# Nanobody design against a bacterial PIN domain-containing protein

Target sequence: MVNKFVDTNIFIEVFVRFGNKSDRCKALLKEAKNLQTSSFVFSEIEWVLRSAYELDKRVVVKCLKTVISSNIEIDNKMILVKAIEFYESHTVDWTDCLNIFLIKDDNVREIYSYDKGLSKFNWVKRLEP

Starting nanobody, numbered sequentially along the chain: QVQLVESGGGLVQAGGSLRLSCAASGFTDNVWRMEWYRQAPGKEREGLAMIFLSGHGTRYADSVKGRFTISRDNAKNTVYLQMNSLKPEDTAVYYCNVLGIGPDFTLYEYWGQGTQVTVSA

A model of the two together, with the target as the first chain:
Amino acid sequence: MVNKFVDTNIFIEVFVRFGNKSDRCKALLKEAKNLQTSSFVFSEIEWVLRSAYELDKRVVVKCLKTVISSNIEIDNKMILVKAIEFYESHTVDWTDCLNIFLIKDDNVREIYSYDKGLSKFNWVKRLEP
Amino acid sequence: QVQLVESGGGLVQAGGSLRLSCAASGFTDNVWRMEWYRQAPGKEREGLAMIFLSGHGTRYADSVKGRFTISRDNAKNTVYLQMNSLKPEDTAVYYCNVLGIGPDFTLYEYWGQGTQVTVSA
Repeated sequence: MVNKFVDTNIFIEVFVRFGNKSDRCKALLKEAKNLQTSSFVFSEIEWVLRSAYELDKRVVVKCLKTVISSNIEIDNKMILVKAIEFYESHTVDWTDCLNIFLIKDDNVREIYSYDKGLSKFNWVKRLEP
Repeated sequence: QVQLVESGGGLVQAGGSLRLSCAASGFTDNVWRMEWYRQAPGKEREGLAMIFLSGHGTRYADSVKGRFTISRDNAKNTVYLQMNSLKPEDTAVYYCNVLGIGPDFTLYEYWGQGTQVTVSA
């Protein structure tokens, strides 16, 4: 394989840490070619920043936008772009944004959930068993 | 051109307090956060605190957590470091830093010239 995978903690070192390890991670992300990451890493970044570092949504959005705007290869990139934009402009949970945009791409419009907050996604019909 | 001017350093007795200021000018849209660092003679530069500019959030190094507080005046592009319960070990040159992160993780770093803090026993 030509690509190398970038795990969540590399991004966390860049976004919220000090010191030599953080500087090496910054250099890696700036200089290296043939990097990839995954949509799951986006969800982990959001969770770590919000839950462990107690940073607000505006900081999280800026971090996710920085990753998506890079030359790092990312699965479901177009879906992630749309999910980030919706997350930025609405009071919704990140994992809901990601899931709802993933199922939209698969033409799934009905979701079983007890979460009434899904009403923010106007193309989806929420069903309770 | 971004310029950073630290002020508020000086001589203070152990247990005392001091407030540092960092005024930024020439600010660009890619600025991400402002930070305080210090460097004592013969030691590596140590990151102390950071404050995010586009939202709310602060982070502290364990060595200063609970004693130092970073804050900002959004209207003046000025960041402060309130230092309480100062110890002789806090003696160093204190620097403010502006970090921007742009496309492809391009880094924009701007450093002040520093202000001396001396804590006497």

All structures and outcomes here are computed predictions, and none has been measured.

1. The nanobody changes are S54H in CDR2 and F105H in CDR3. S54 grazes target R58, while F105 fills a largely hydrophobic pocket formed by target F11, V14, F15, L29, T66, V67 and S70. Predicted binding is about the same, and the start remains the running best. H54 meets target K62, and H105 trades the pocket for hydrogen bonds to the backbone of target S69 and N71. New polar contacts may offset the lost burial.

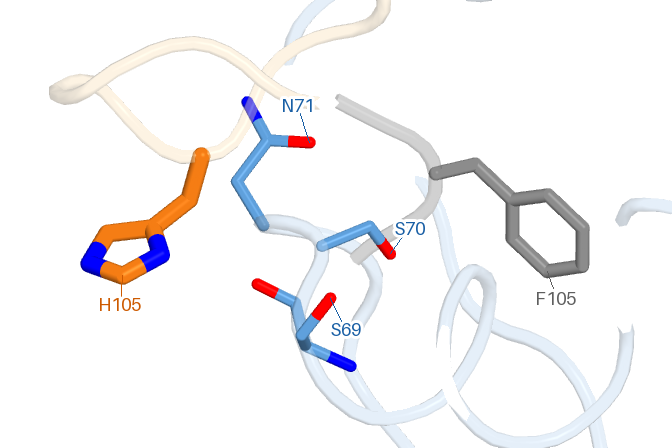
F105H near target S69, S70 and N71, with the old binder overlaid on the new pose, the old side chain gray, the new one orange and target residues blue. Dashes in these pictures mark polar contacts in a single prediction; only those that persist from model to model count as bonds in the text.

2. F52Y and F105Y add hydroxyls to CDR2's F52, which lies against target V16 and L55, and to the pocket residue F105. The pair is inferior by the score and is dropped. Y52 hydrogen-bonds to the target's F15 backbone, but Y105 touches only target S69. The vacated pocket may cost more than the new bond repays.

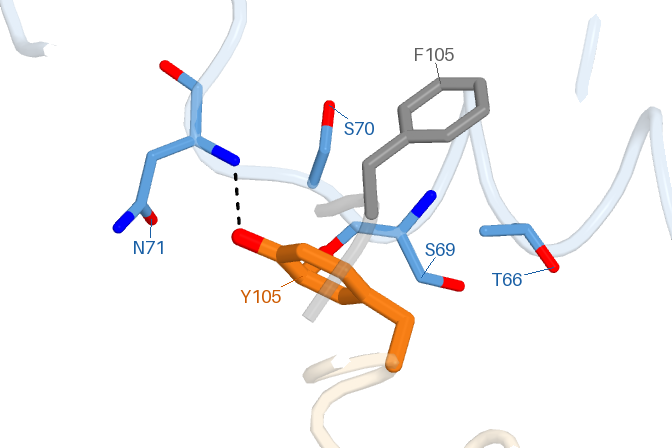
F105Y beside target T66, S69, S70 and N71, with the old binder overlaid.

3. L99F and L107N alter CDR3, where L99 brushes target K26 and L107 rests against it. The calculation favors the pair, which becomes the running best. F99 now lies against K26, N107 only skims K26 and K30, and nanobody W32 and I101 reach target T66. The ring may suit lysine's hydrocarbon stem, though neither change is tested alone.

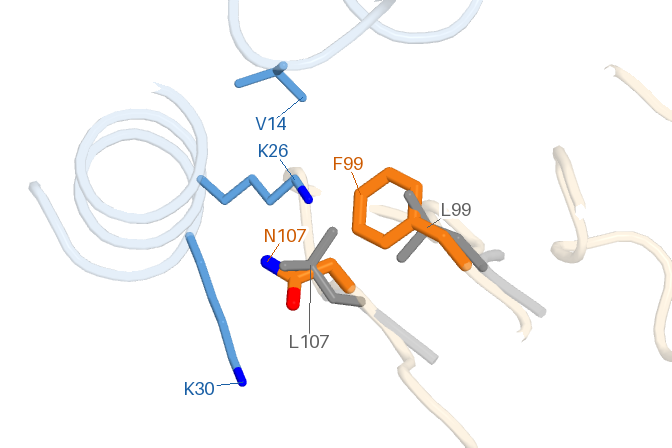
L99F and L107N with target V14, K26 and K30.

4. F52W enlarges the nanobody ring touching target V16, L55 and V59, and F105L replaces the ring in the pocket. Predicted binding is weaker, so neither is kept. W52 has the same partners, while L105 loses target F11, F15 and V67 and picks up I72. Incomplete filling of the pocket is a plausible cause.

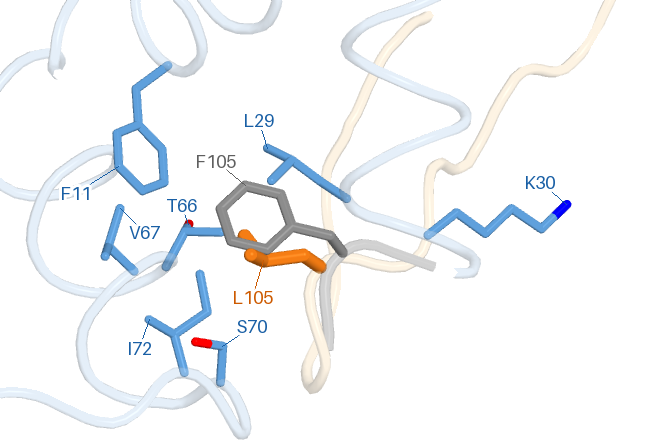
F105L among target F11, L29, T66, V67, S70 and I72.

5. P103L changes a CDR3 proline that has no lasting contact with the target. By the model, this variant is less likely to bind, and proline stays. L103 only grazes target S69 and S70, and nanobody W32 loses target T66. Proline's rigidity may help shape the loop.

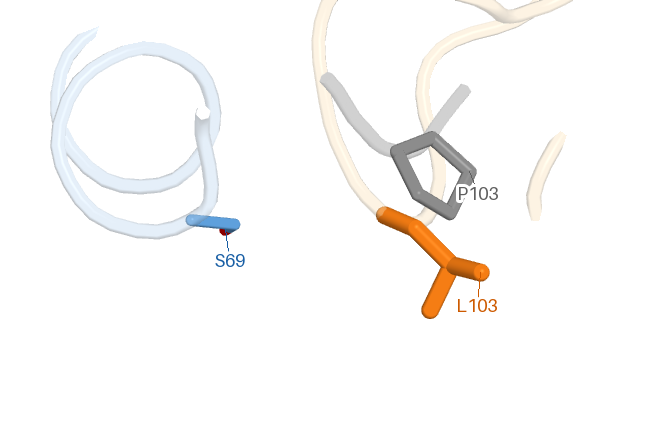
P103L next to target S69.

6. E109D shortens another CDR3 residue without a stable target partner. It is disfavored by the calculation and discarded. D109 has no partner either. Elsewhere, nanobody D104 gains a hydrogen bond to target N71 and W32 loses target T66, but the contacts offer no clear explanation.

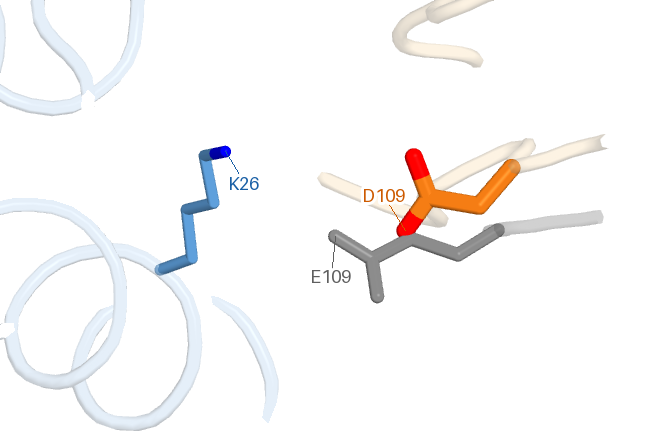
E109D and target K26.

7. F105V and N107S shrink the nanobody's pocket residue and the asparagine that skims target K26 and K30. Predicted binding is much weaker, and the step 3 design stands. Neither new side chain holds on to the target, and nanobody I101 loses target F15. Both are probably too short to keep this part of CDR3 seated.

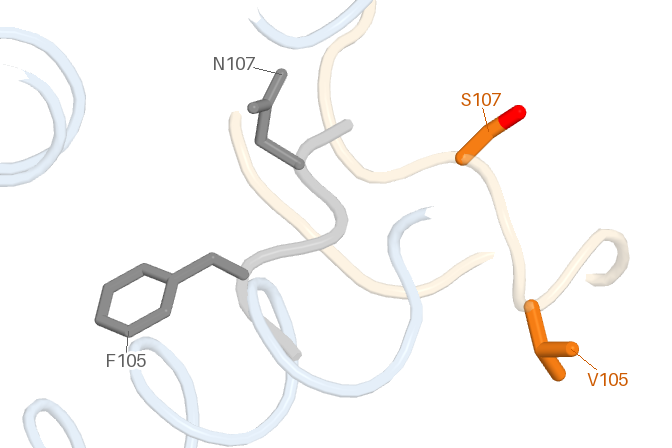
F105V and N107S, with the old binder overlaid and no target residue drawn.

8. N107Y puts a large aromatic side chain in place of that lightly engaged CDR3 asparagine. The result is superior by the score and becomes the running best. Y107 lies along target V14, K26 and K30 and hydrogen-bonds to the K26 backbone. Tyrosine likely suits this helix face because it offers both a flat nonpolar surface and a hydrogen-bond donor.

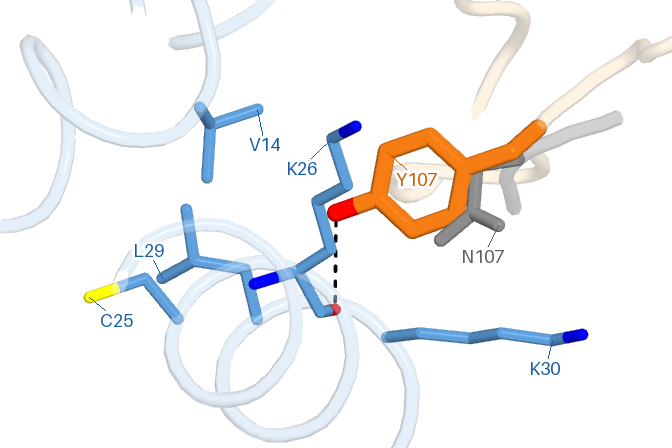
N107Y with target V14, C25, K26, L29 and K30.

9. S54D adds a negative charge in CDR2, where serine makes only glancing contact with target D56, R58, V59 and K62. Predicted binding is stronger, and the change is carried forward. D54 rests against R58 and forms a salt bridge with K62. Pairing with this positive patch apparently outweighs the loss of nanobody W32's contact with target T66.

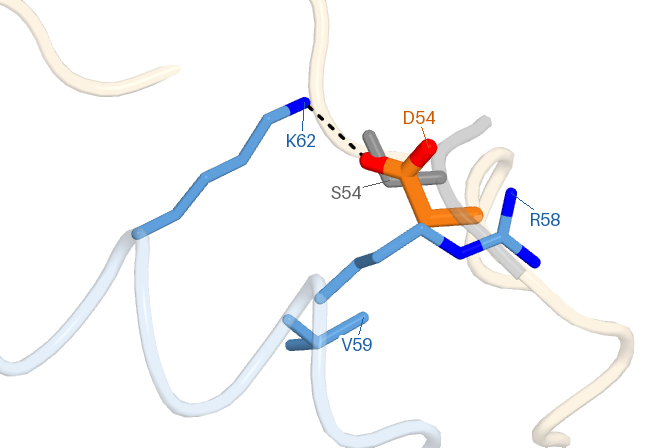
S54D facing target R58, V59 and K62.

10. Y107F removes the hydroxyl from the nanobody tyrosine that covers target V14, K26 and K30. The calculation disfavors it, so Y107 remains. F107 touches the same residues but loses the hydrogen bond to the K26 backbone. This suggests that the hydroxyl contributes beyond what the ring supplies.

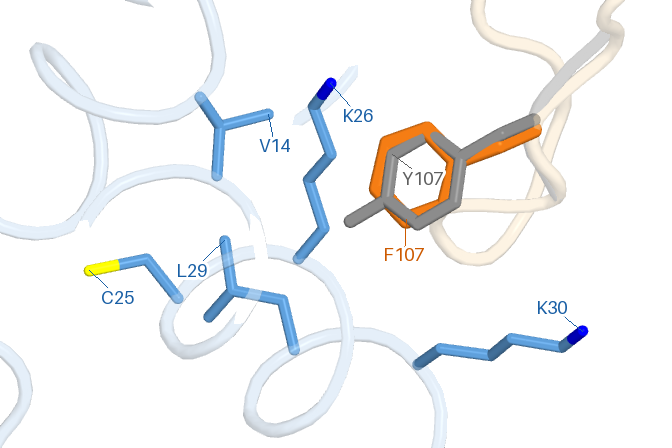
Y107F with target V14, C25, K26, L29 and K30.

11. G47N changes a framework glycine that brushes target F18, and Y107W enlarges the CDR3 ring beside target K26 and K30. By the model, the variant is about as likely to bind, and the running best is unchanged. N47 meets F18, and the nanobody repositions, with W107 entering the pocket at target F11, L29, T66 and V67. The salt bridge from nanobody D54 to target K62 breaks, so gains and losses may cancel.

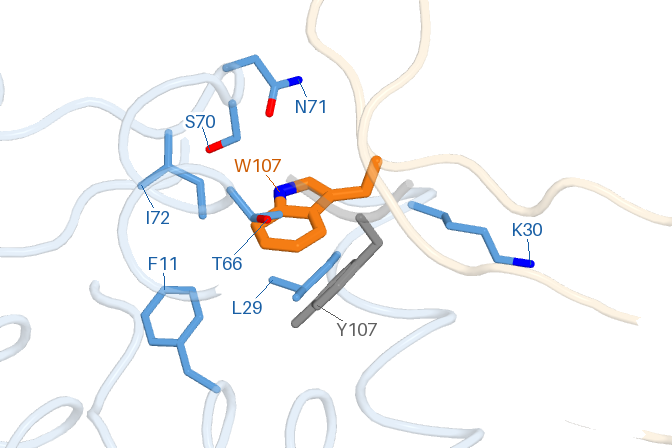
Y107W among target F11, L29, K30, T66, S70 and I72, with the old binder overlaid.

12. L48W alters a framework leucine that grazes target F18, and F99L undoes the CDR3 change that put a ring against target K26. This step is inferior by the score and is set aside. W48 still only skims F18, and L99 retains little contact with K26. That fits step 3 in suggesting a role for F99, although the tryptophan could also be responsible.

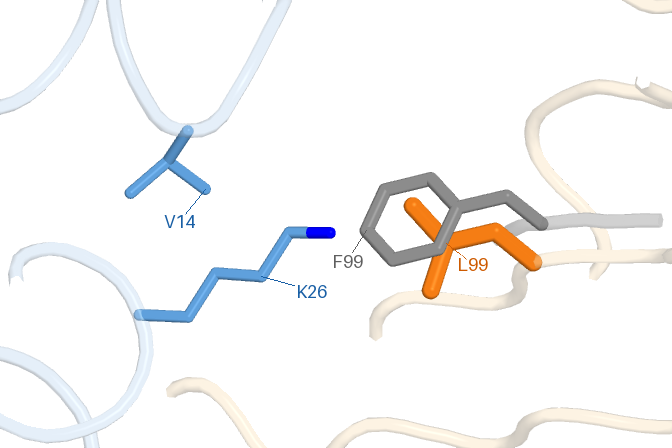
F99L near target V14 and K26.

13. F105Y, this time alone, adds a hydroxyl to the CDR3 ring lodged between target F11, F15, L29 and V67. Predicted binding is far weaker, and phenylalanine stays. The nanobody settles differently, with Y105 outside the pocket against target K62 and K65. The pocket likely lacks room or a polar partner for the hydroxyl.

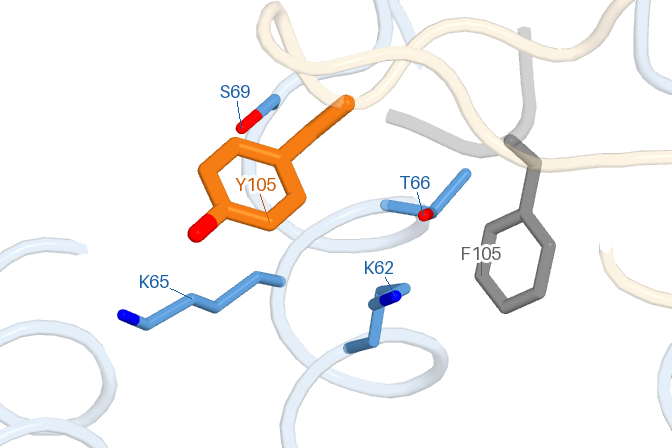
F105Y near target K62, K65, T66 and S69, with the old binder overlaid.

14. F105T replaces the same pocket-filling ring with a small polar side chain. It is strongly disfavored by the calculation and is not kept. The binding geometry changes, and T105 touches only target S69, hydrogen-bonding to its backbone. Nanobody F52 also loses target V16, and I101 loses target F15. Here, polar contact at the rim seems a poor substitute for burial.

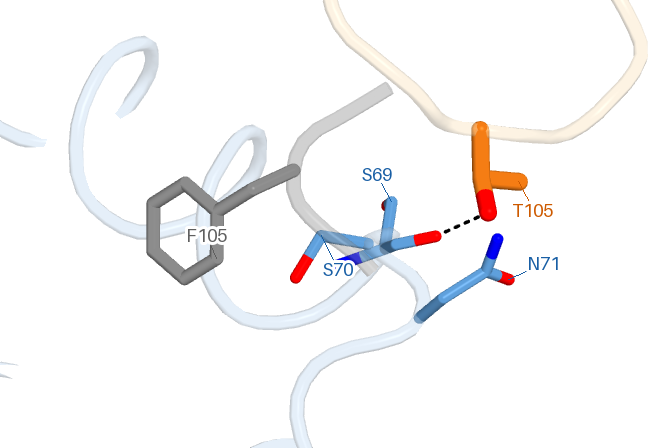
F105T by target S69, S70 and N71, with the old binder overlaid.

15. D54E lengthens the CDR2 acid that engages target R58 and K62, while D104F replaces a CDR3 aspartate hydrogen-bonded to target N71. The pair is more likely to bind, by the model, and becomes the running best. E54 preserves the R58 contact and K62 salt bridge. F104 covers target S70 and N71 and makes a backbone-to-backbone hydrogen bond with S69. This added coverage may explain the gain, but the changes are not separated.

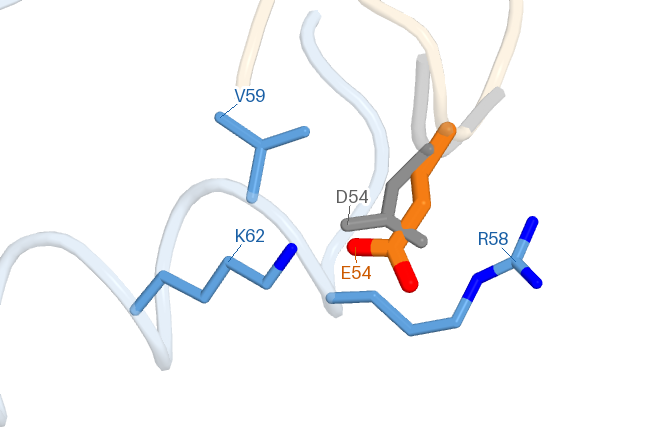
D54E with target R58, V59 and K62.

16. F52M and F105L remove the nanobody rings that contact target V16, L55 and V59 and the pocket, respectively. The result is far inferior by the score, and both are reverted. M52 retains only L55, while L105 stays in the pocket but loses target F11 and K30. Thinner packing at both sites probably outweighs a new salt bridge from nanobody E54 to target R58.

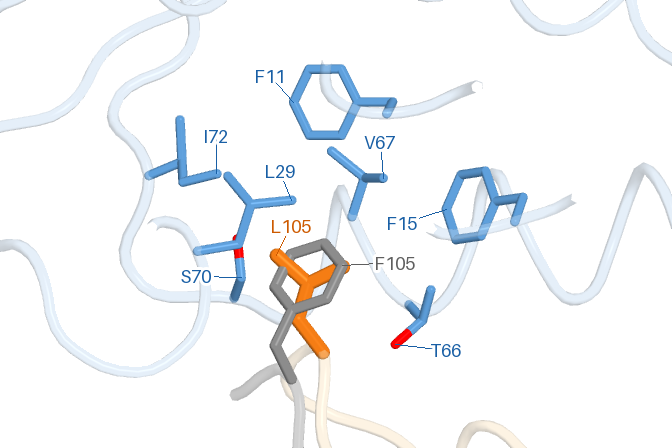
F105L among target F11, F15, L29, T66, V67 and S70.

17. G47L adds bulk to the framework glycine near target F18, and F104I replaces the CDR3 ring over target S70 and N71. Predicted binding is much weaker, so the running best holds. L47 reaches F18, but nanobody M50 loses target R17. I104 keeps S70 while losing N71 and the backbone bond to S69. Either crowding at position 47 or poorer coverage at 104 could be responsible.

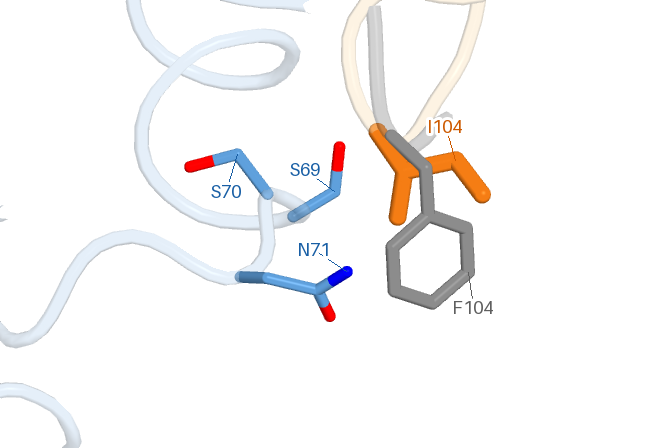
F104I beside target S69, S70 and N71.

The best design overall comes from step 15 and carries S54E, L99F, D104F and L107Y relative to the start. Its predicted binding is far stronger than the start's, and the modelled interface is confident.

Final sequence: QVQLVESGGGLVQAGGSLRLSCAASGFTDNVWRMEWYRQAPGKEREGLAMIFLEGHGTRYADSVKGRFTISRDNAKNTVYLQMNSLKPEDTAVYYCNVFGIGPFFTYYEYWGQGTQVTVSA

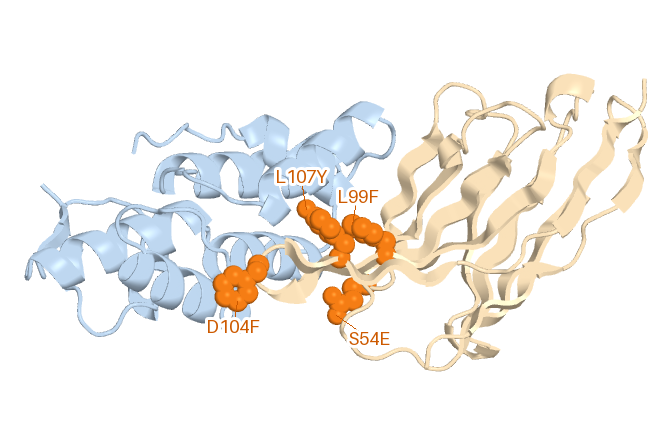
The whole final complex, with the target pale blue, the nanobody pale orange and side chains that differ from the start as orange spheres.

The predictions favor phenylalanine at nanobody position 105, filling the pocket around target F11, F15, L29, T66 and V67. They also favor tyrosine at 107, bonded to the target's K26 backbone, and an acid at 54, paired with target K62. Phenylalanines at 99, against target K26, and at 104, over target S70 and N71, look useful, though the evidence comes from paired changes. Unchanged nanobody W32, M50, F52 and I101 supply further nonpolar contact around target F15 to F18, L55 and V59.

The calculations argue against tyrosine or small side chains at 105, and against leucine there when F52 is also replaced. Histidine at 105, with S54H, and tryptophan at 107, with G47N, only break even through different contacts. Removing the Y107 hydroxyl is disfavored, as are P103L and E109D, even though P103 and E109 make no lasting contact with the target.